Minibinder design against the alpha-ketoglutarate-dependent dioxygenase AlkB from Sphingomonas sp. HDW15A

Target sequence: MRDLFGTAPVAGLVLREDVVSEAEEGHLVHRCQALDLSPFQFQGWEGKRLTKSYGWHYDFDRGRIGETEPIPDWLLTAREKAANALGRDPVAFLQALVIRYDPGAGIGWHRDRPQFDEVIGVTLASDATLAFRRRREDGKFDRTKQPLHRRSAYLLSGEARAEWQHGIAEHEALRFSLTFRSLR

Starting binder: MTIEDLKEELENLDAIDADLAEILRQMLDSGKYTEDTVDKMMPMAKKVDQETYEVLQKLMKLMKQ

The predicted pose of the binder on its target:
């Protein structure tokens, strides 16, 4: 019998529901809303996502990662809960990224930068869909989707990290993502 | 080759940098870009994603026609 949600899971993708409580989610969202988040900007153009990095950031001028301000305690707590639920050592995830998706924001097809290894994502405030695609030899794409419910965490490792592109389509609701990445 | 051809090429790239690809898509959709802006973006793209850099090179050639 086929799953009504059409799942063909990507190897190396793991999802865990309710890694934080509703009360914890409320506190995390409040913290995220209080941050001074910035879009990517270039020559008067700007992206729709608002972000802030901790621990490590990508230095576009040098084309490499570098150290930045330390991960605050409230993010370290969220990292611990998500990583433990996913069977990972939280201290391996040295970079944190807070992302705000206002209505109309998304993120196009990409793979995370090669300086990072495994990726943990925590979904807050509203649900989303994590879309995956992988180019076949004939030039067409294999495609699949993973629903991301509020308070869930996902792990990208193996093929999910290295072979598949992922993205999140534009949404009508405010959403926050907490992303934690290990270094390669 | 047209701007629409470049938009399709960009959507089919094996992109590594979502920020750079997003900005380039906005540029192509709006038509509100200059040779100076494209020229400044090329070194960033070259460091990050060769395929995105190649799209920028094609755009520059179109602009100089």
């Amino acid at each position: 019998m086929r799953d009504l949600f059409g799942t063909a899971p990507v190897a190396g993708l793991v999802l865990r529901e309710d890694v934080v409580s509703e009360a914890e989610e409320g506190h995390l969202v409040h913290r995220c809303q209080a941050l001074d988040l910035s879009p990517f900007q270039f020559q008067g153009w700007e992206g729709k996502r608002l972000t802030k990095s901790y621990g490590w950031h990508y230095d576009f001028d040098r084309g490499r990662i570098g150290e930045t301000e330390p991960i605050p305690d409230w993010l370290l707590t969220a990292r611990e809960k998500a990583a433990n639920a996913l069977g990972r050592d939280p201290v391996a995830f040295l970079q944190a990224l807070v992302i705000r998706y206002d209505p109309g924001a998304g993120i196009g097809w990409h793979r995370d930068r090669p300086q990072f290894d495994e990726v943990i994502g925590v979904t807050l405030a509203s649900d989303a869909t994590l879309a995956f695609r992988r180019r076949r030899e004939d030039g067409k794409f294999d495609r699949t989707k993973q629903p991301l419910h509020r308070r869930s965490a996902y792990l990208l490792s193996g093929e999910a990290r290295a072979e598949w592109q992922h993205g999140i389509a534009e949404h009508e609701a405010l959403r926050f993502s907490l992303t934690f990445r290990s270094l390669r | 080759m047209t701007i629409e051809d470049l938009k399709e090429e960009l959507e089919n790239l094996d992109a590594i940098d979502a920020d750079l690809a997003e900005i380039l898509r906005q540029m192509l959709d709006s038509g509100k870009y200059t040779e100076d802006t494209v020229d400044k973006m090329m070194p960033m793209a070259k460091k990050v994603d060769q395929e995105t850099y190649e799209v920028l090179q094609k755009l520059m050639k179109l602009m100089k026609q």

All structures here are computed, so read every effect on binding as a prediction rather than a measurement.

1. A15L/I23F is predicted to reduce affinity. Loop residue 15 keeps its backbone hydrogen bond to target R111 and adds one to Q165. In helix 2, I23 lies against target F40, W45 and E46; the bulkier phenylalanine trades E46 for F42, and binder D17 loses its packing on target F60. The ring may fit less well, but neither replacement is tested alone. The starting binder remains the template.

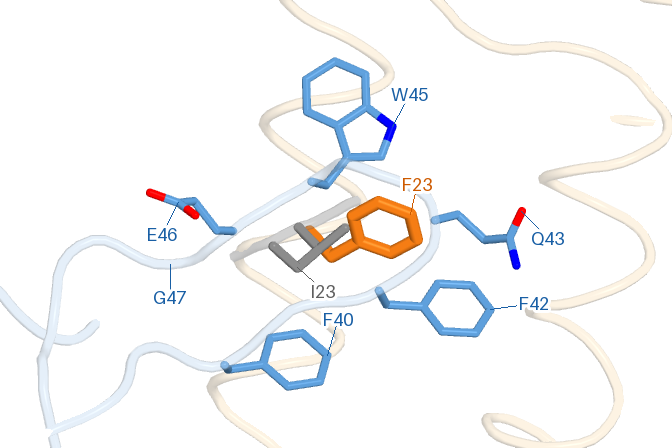
I23F beside target F40, F42 and W45, with the old side chain gray, the new one orange and target residues blue. Each close-up shows one of several predicted models, with close polar atoms joined by dashes; the description keeps to bonds found in a majority of the models.

2. Carrying A15Q/I16P, the binder is expected to outperform the template. Q15 rests against target R111, where alanine made a backbone hydrogen bond. I16 leaned on target R113, whereas proline grazes W109, H110, R111 and Q165. Binder D14 gains a backbone hydrogen bond to target Q165, while L13 loses its own to R133. Proline restricts the backbone and may hold this loop in a useful shape, though the pair shares the credit. This becomes the template.

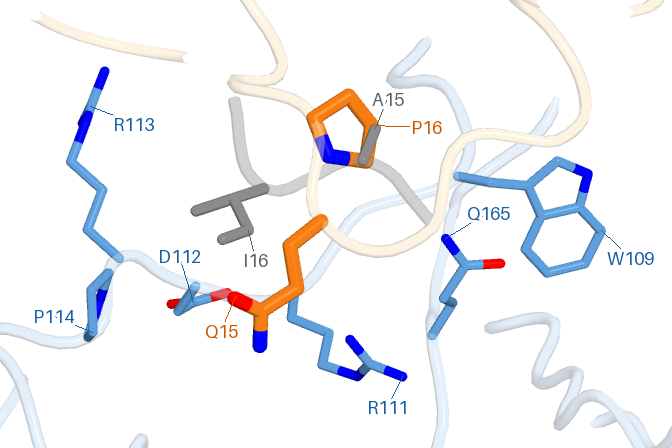
A15Q/I16P near target W109, R111, R113 and Q165.

3. With E11L/Q26K/K40F, predicted affinity falls far below the template's. In helix 1, leucine cannot make E11's hydrogen bond to target W109. K26 keeps glutamine's contacts with target W45 and the E46 backbone, and F40 in binder helix 3 touches target F42 as well as Q43. Losing polar side chains at the interface may cost something, but the contacts hardly explain so large a drop.

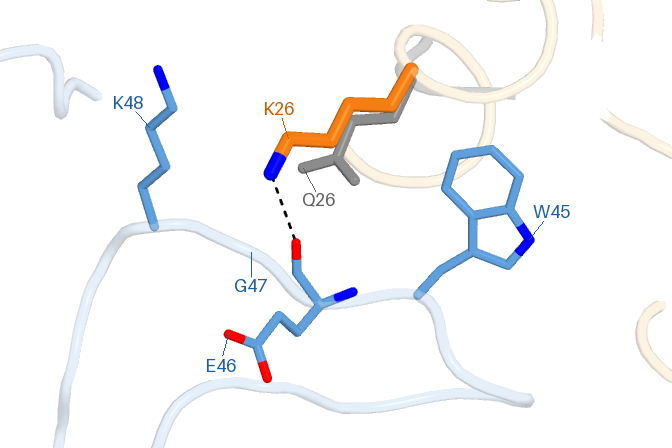
Q26K with target W45, E46, G47 and K48.

4. If N12Q/K32E/V48W were made, binding would probably be compromised. Q12 adds a hydrogen bond to target R135 and touches F141, while loop residue 32 stays on target W45. V48, in helix 3, sits against target Y58 and F60; tryptophan also reaches G63, R113 and the F60 backbone, and binder D17 loses contact with F60. The large ring may crowd this spot despite its extra contacts.

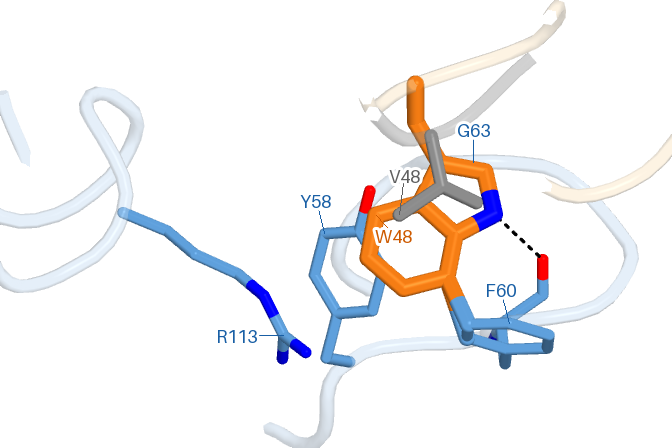
V48W among target Y58, F60, G63 and R113.

5. When N12Q/Y33L is applied, modelled binding stays about the same, so the template is kept. The longer Q12 again adds a hydrogen bond to target R135, to no evident benefit. Loop residue 33 loses a marginal contact with target W45, and binder S30 settles against that ring. N12Q looks tolerated, which points to K32E or V48W in design 4.

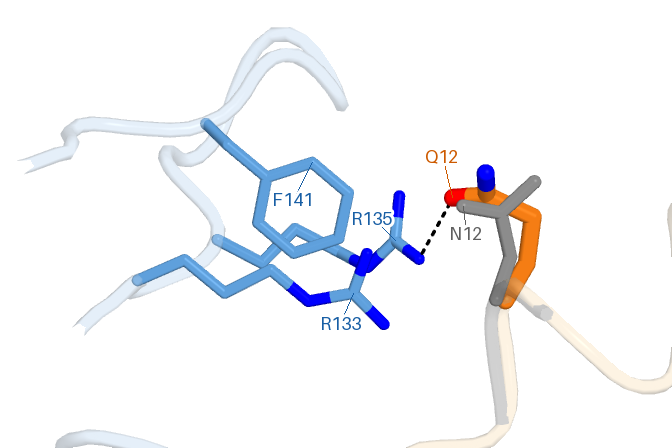
N12Q near target R133, R135 and F141.

6. For P43K/T52I, the predicted consequence is a gain in binding. Neither position, in helices 3 and 4 respectively, touches the target steadily before or after. Binder K40, however, gains a hydrogen bond to target Q43. Proline lacks the backbone NH that a helix uses for hydrogen bonding, so removing it may steady helix 3, although T52I could contribute too. Both replacements enter the template.

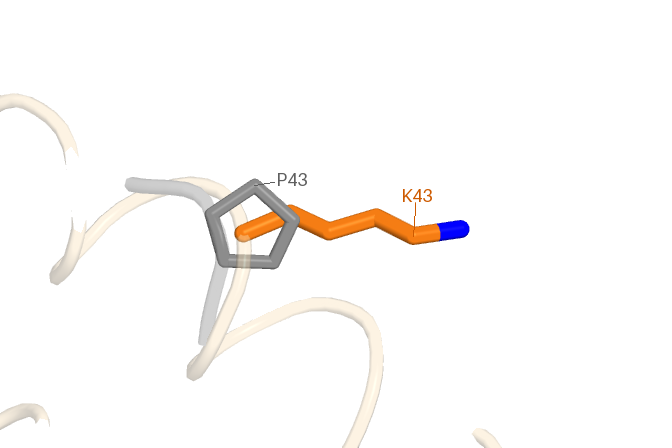
P43K, with no target residue close enough to be drawn.

7. L13Y/E22Q/K40I is predicted to reduce affinity sharply. E22, in helix 2, forms a salt bridge with target R49 and rests on G47; neutral glutamine keeps only the hydrogen bond to the K48 backbone. I40 reaches target F42 but cannot hydrogen-bond to Q43. Loop residue 13 keeps its backbone bond to target Q165, though binder D14 loses its own. The missing salt bridge is a plausible cause, but it is not isolated.

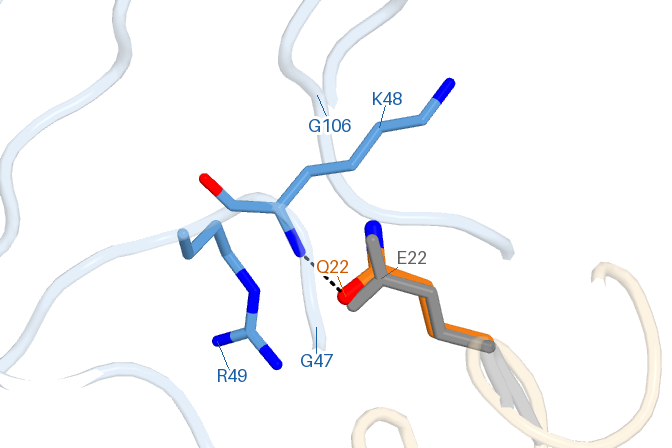
E22Q beside target G47, K48 and R49.

8. The T37I/M41L binder is expected to roughly match the template, which stays in place. Both positions are in helix 3: residue 37 still only brushes the target around F42 and W45, and leucine covers F42 as methionine did. The hydrogen bonds from binder E11 to target W109 and binder K40 to target Q43 disappear, suggesting neither is essential.

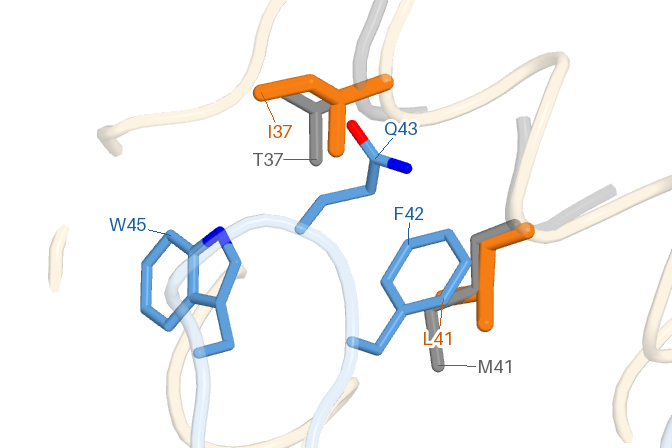
T37I/M41L facing target F42, Q43 and W45.

9. With E11P/D14N/Y33V, predicted affinity is diminished. Proline removes E11's hydrogen bond to target W109 and the salt bridge it makes with R133 in this template, and may also distort helix 1. In the adjoining loop, N14 offers target R111 a neutral hydrogen bond in place of a salt bridge. Residue 33 remains off the interface. Removing acids from an arginine-rich patch could explain the loss.

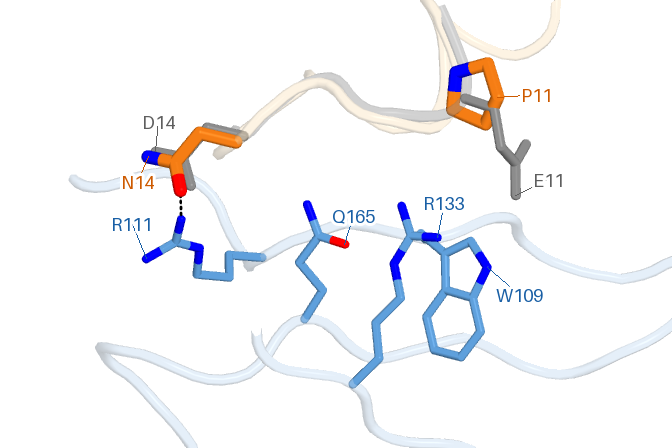
D14N/E11P near target W109, R111, R133 and Q165.

10. If A21S/M41L were made, binding would probably change little. Position 21, in helix 2, has no lasting target contact as either residue. L41 again takes over methionine's place on target F42, so either hydrophobic side chain seems to serve. The template is unchanged.

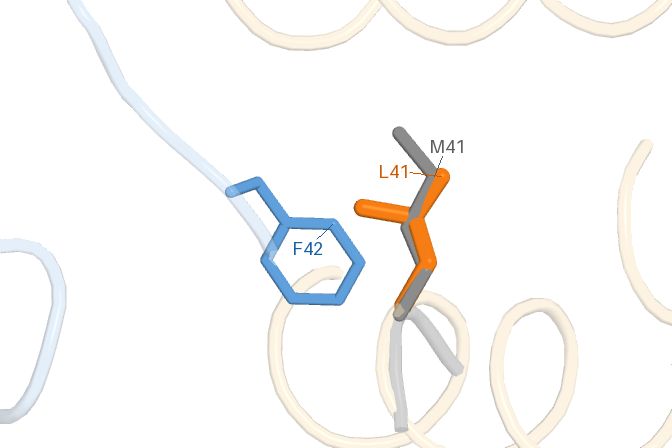
M41L against target F42.

11. When E8K/Q15Y is applied, modelled binding holds about level. The charge reversal in helix 1 lies away from the target. Tyrosine lies more fully against target R111 than Q15 does, and binder P16 settles on target H110, but the closer packing brings no clear benefit. Neither replacement is kept.

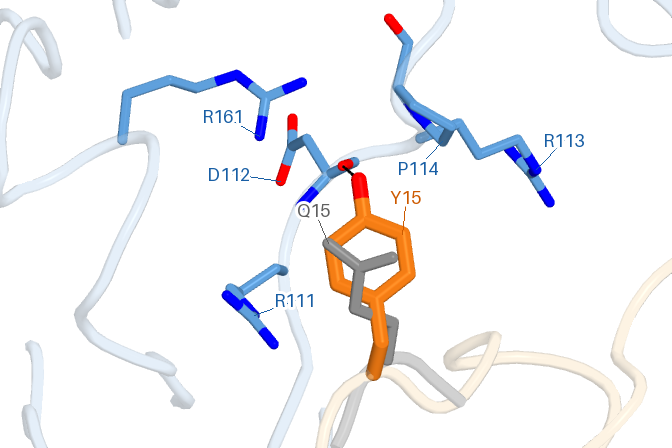
Q15Y near target R111, D112, R113 and P114.

12. For E11D/T37I, the prediction is no appreciable difference, and the template stands. The shorter aspartate keeps the backbone hydrogen bond to target R133 but loses the salt bridge and the bond to W109. I37 remains at the edge of the interface. Those E11 side-chain contacts therefore look dispensable, though the negative charge, which is retained, may still matter.

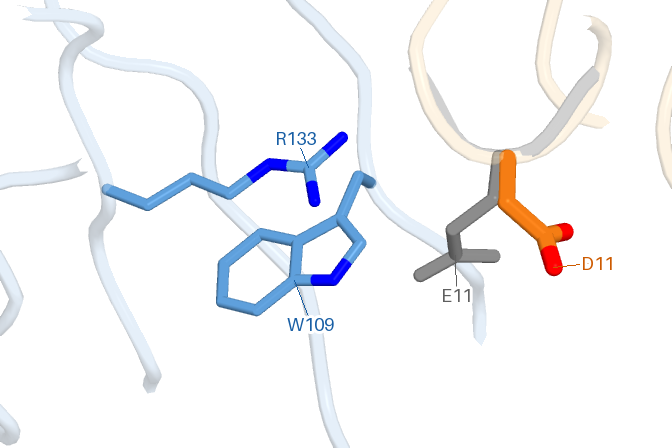
E11D with target W109 and R133.

13. E11Y/M44E is predicted to reduce affinity greatly. Y11 gives up the salt bridge to target R133, packs against W109 and hydrogen-bonds to R143. M44, in helix 3, lies on target F42 and F60; glutamate puts a charge against those rings and close to the like charge of target D61. Poor solvation and repulsion are a likely explanation, though E11Y may contribute.

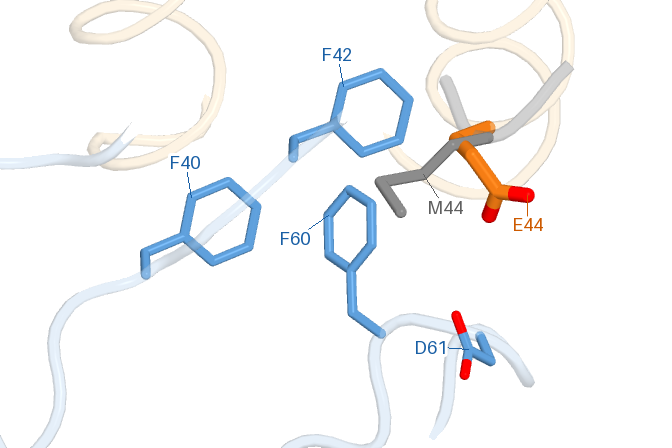
M44E among target F40, F42, F60 and D61.

14. With D17S/E22M/S30E, the binder is expected to underperform the template by a wide margin. In the loop before helix 2, the short, neutral S17 loses aspartate's salt bridge to target R113 and scarcely reaches F60. M22 keeps contact with target G47 but loses the R49 salt bridge and the K48 backbone bond. E30 packs more closely on target W45 than serine does. As in design 7, a large drop accompanies loss of the acid at 22, again alongside other changes.

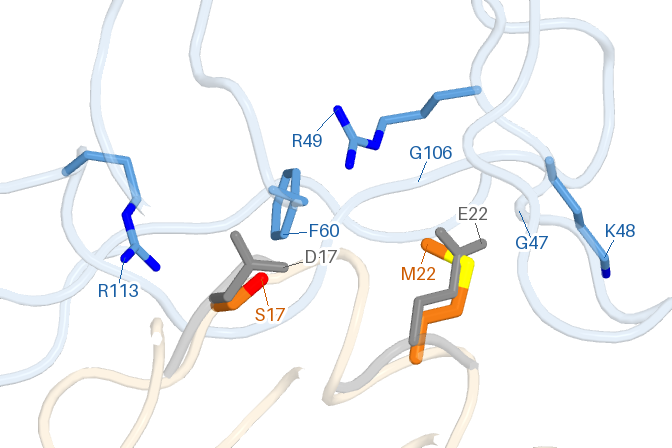
E22M/D17S near target G47, K48, R49, F60 and R113.

15. With A21S/T37I/D49N, predicted affinity improves over the template. I37 now rests on target Q43, which threonine only grazed, while positions 21 and 49 (a loop residue) stay off the interface. Binder D14 shifts its salt bridge from target R111 to R135 and gains a backbone hydrogen bond to R111, and P16 packs against target W109. A21S and T37I each appeared in neutral designs, so D49N or the combination may be responsible, by a route the contacts leave unclear. All three are kept.

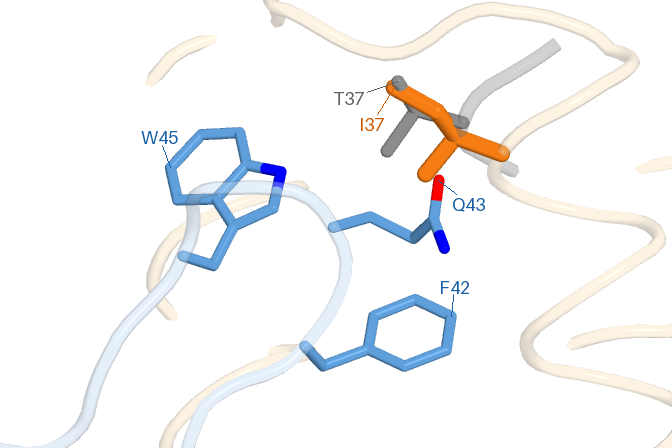
T37I beside target F42, Q43 and W45.

Design 15 is the best overall. It carries A15Q/I16P/A21S/T37I/P43K/D49N/T52I, has a confidently modelled interface and is predicted to bind far better than the starting binder.

Final binder: MTIEDLKEELENLDQPDADLSEILRQMLDSGKYTEDIVDKMMKMAKKVNQEIYEVLQKLMKLMKQ

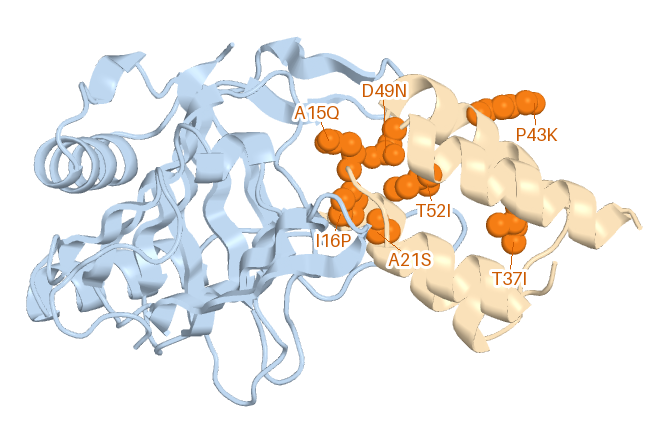
The final complex, with the target pale blue, the binder pale orange and side chains that differ from the start as orange spheres.

For this target, the predictions favor acids facing its arginines: binder E22 at R49, D17 at R113, D19 at both (never varied), and D14 near R111 and R135. Position 11 accepts either acid, whereas every design with a neutral residue there fares worse. Binder residues 11 to 16 hydrogen-bond through their backbone to target R111, R133, R135 and Q165, with Q15/P16 a favored pairing.

Target F40, F42, W45, Y58 and F60 appear to want moderately sized hydrophobic partners: binder L20, I23, M27, methionine or leucine at 41, M44 and V48. Away from the interface, the models favor K43/I52 over the original proline and threonine.

The replacements to avoid are those that neutralize interface acids, put a charge at 44, place large rings at 23 or 48, or swap K40 for a hydrophobic residue. Each was tested only together with other changes, so these warnings are inferences.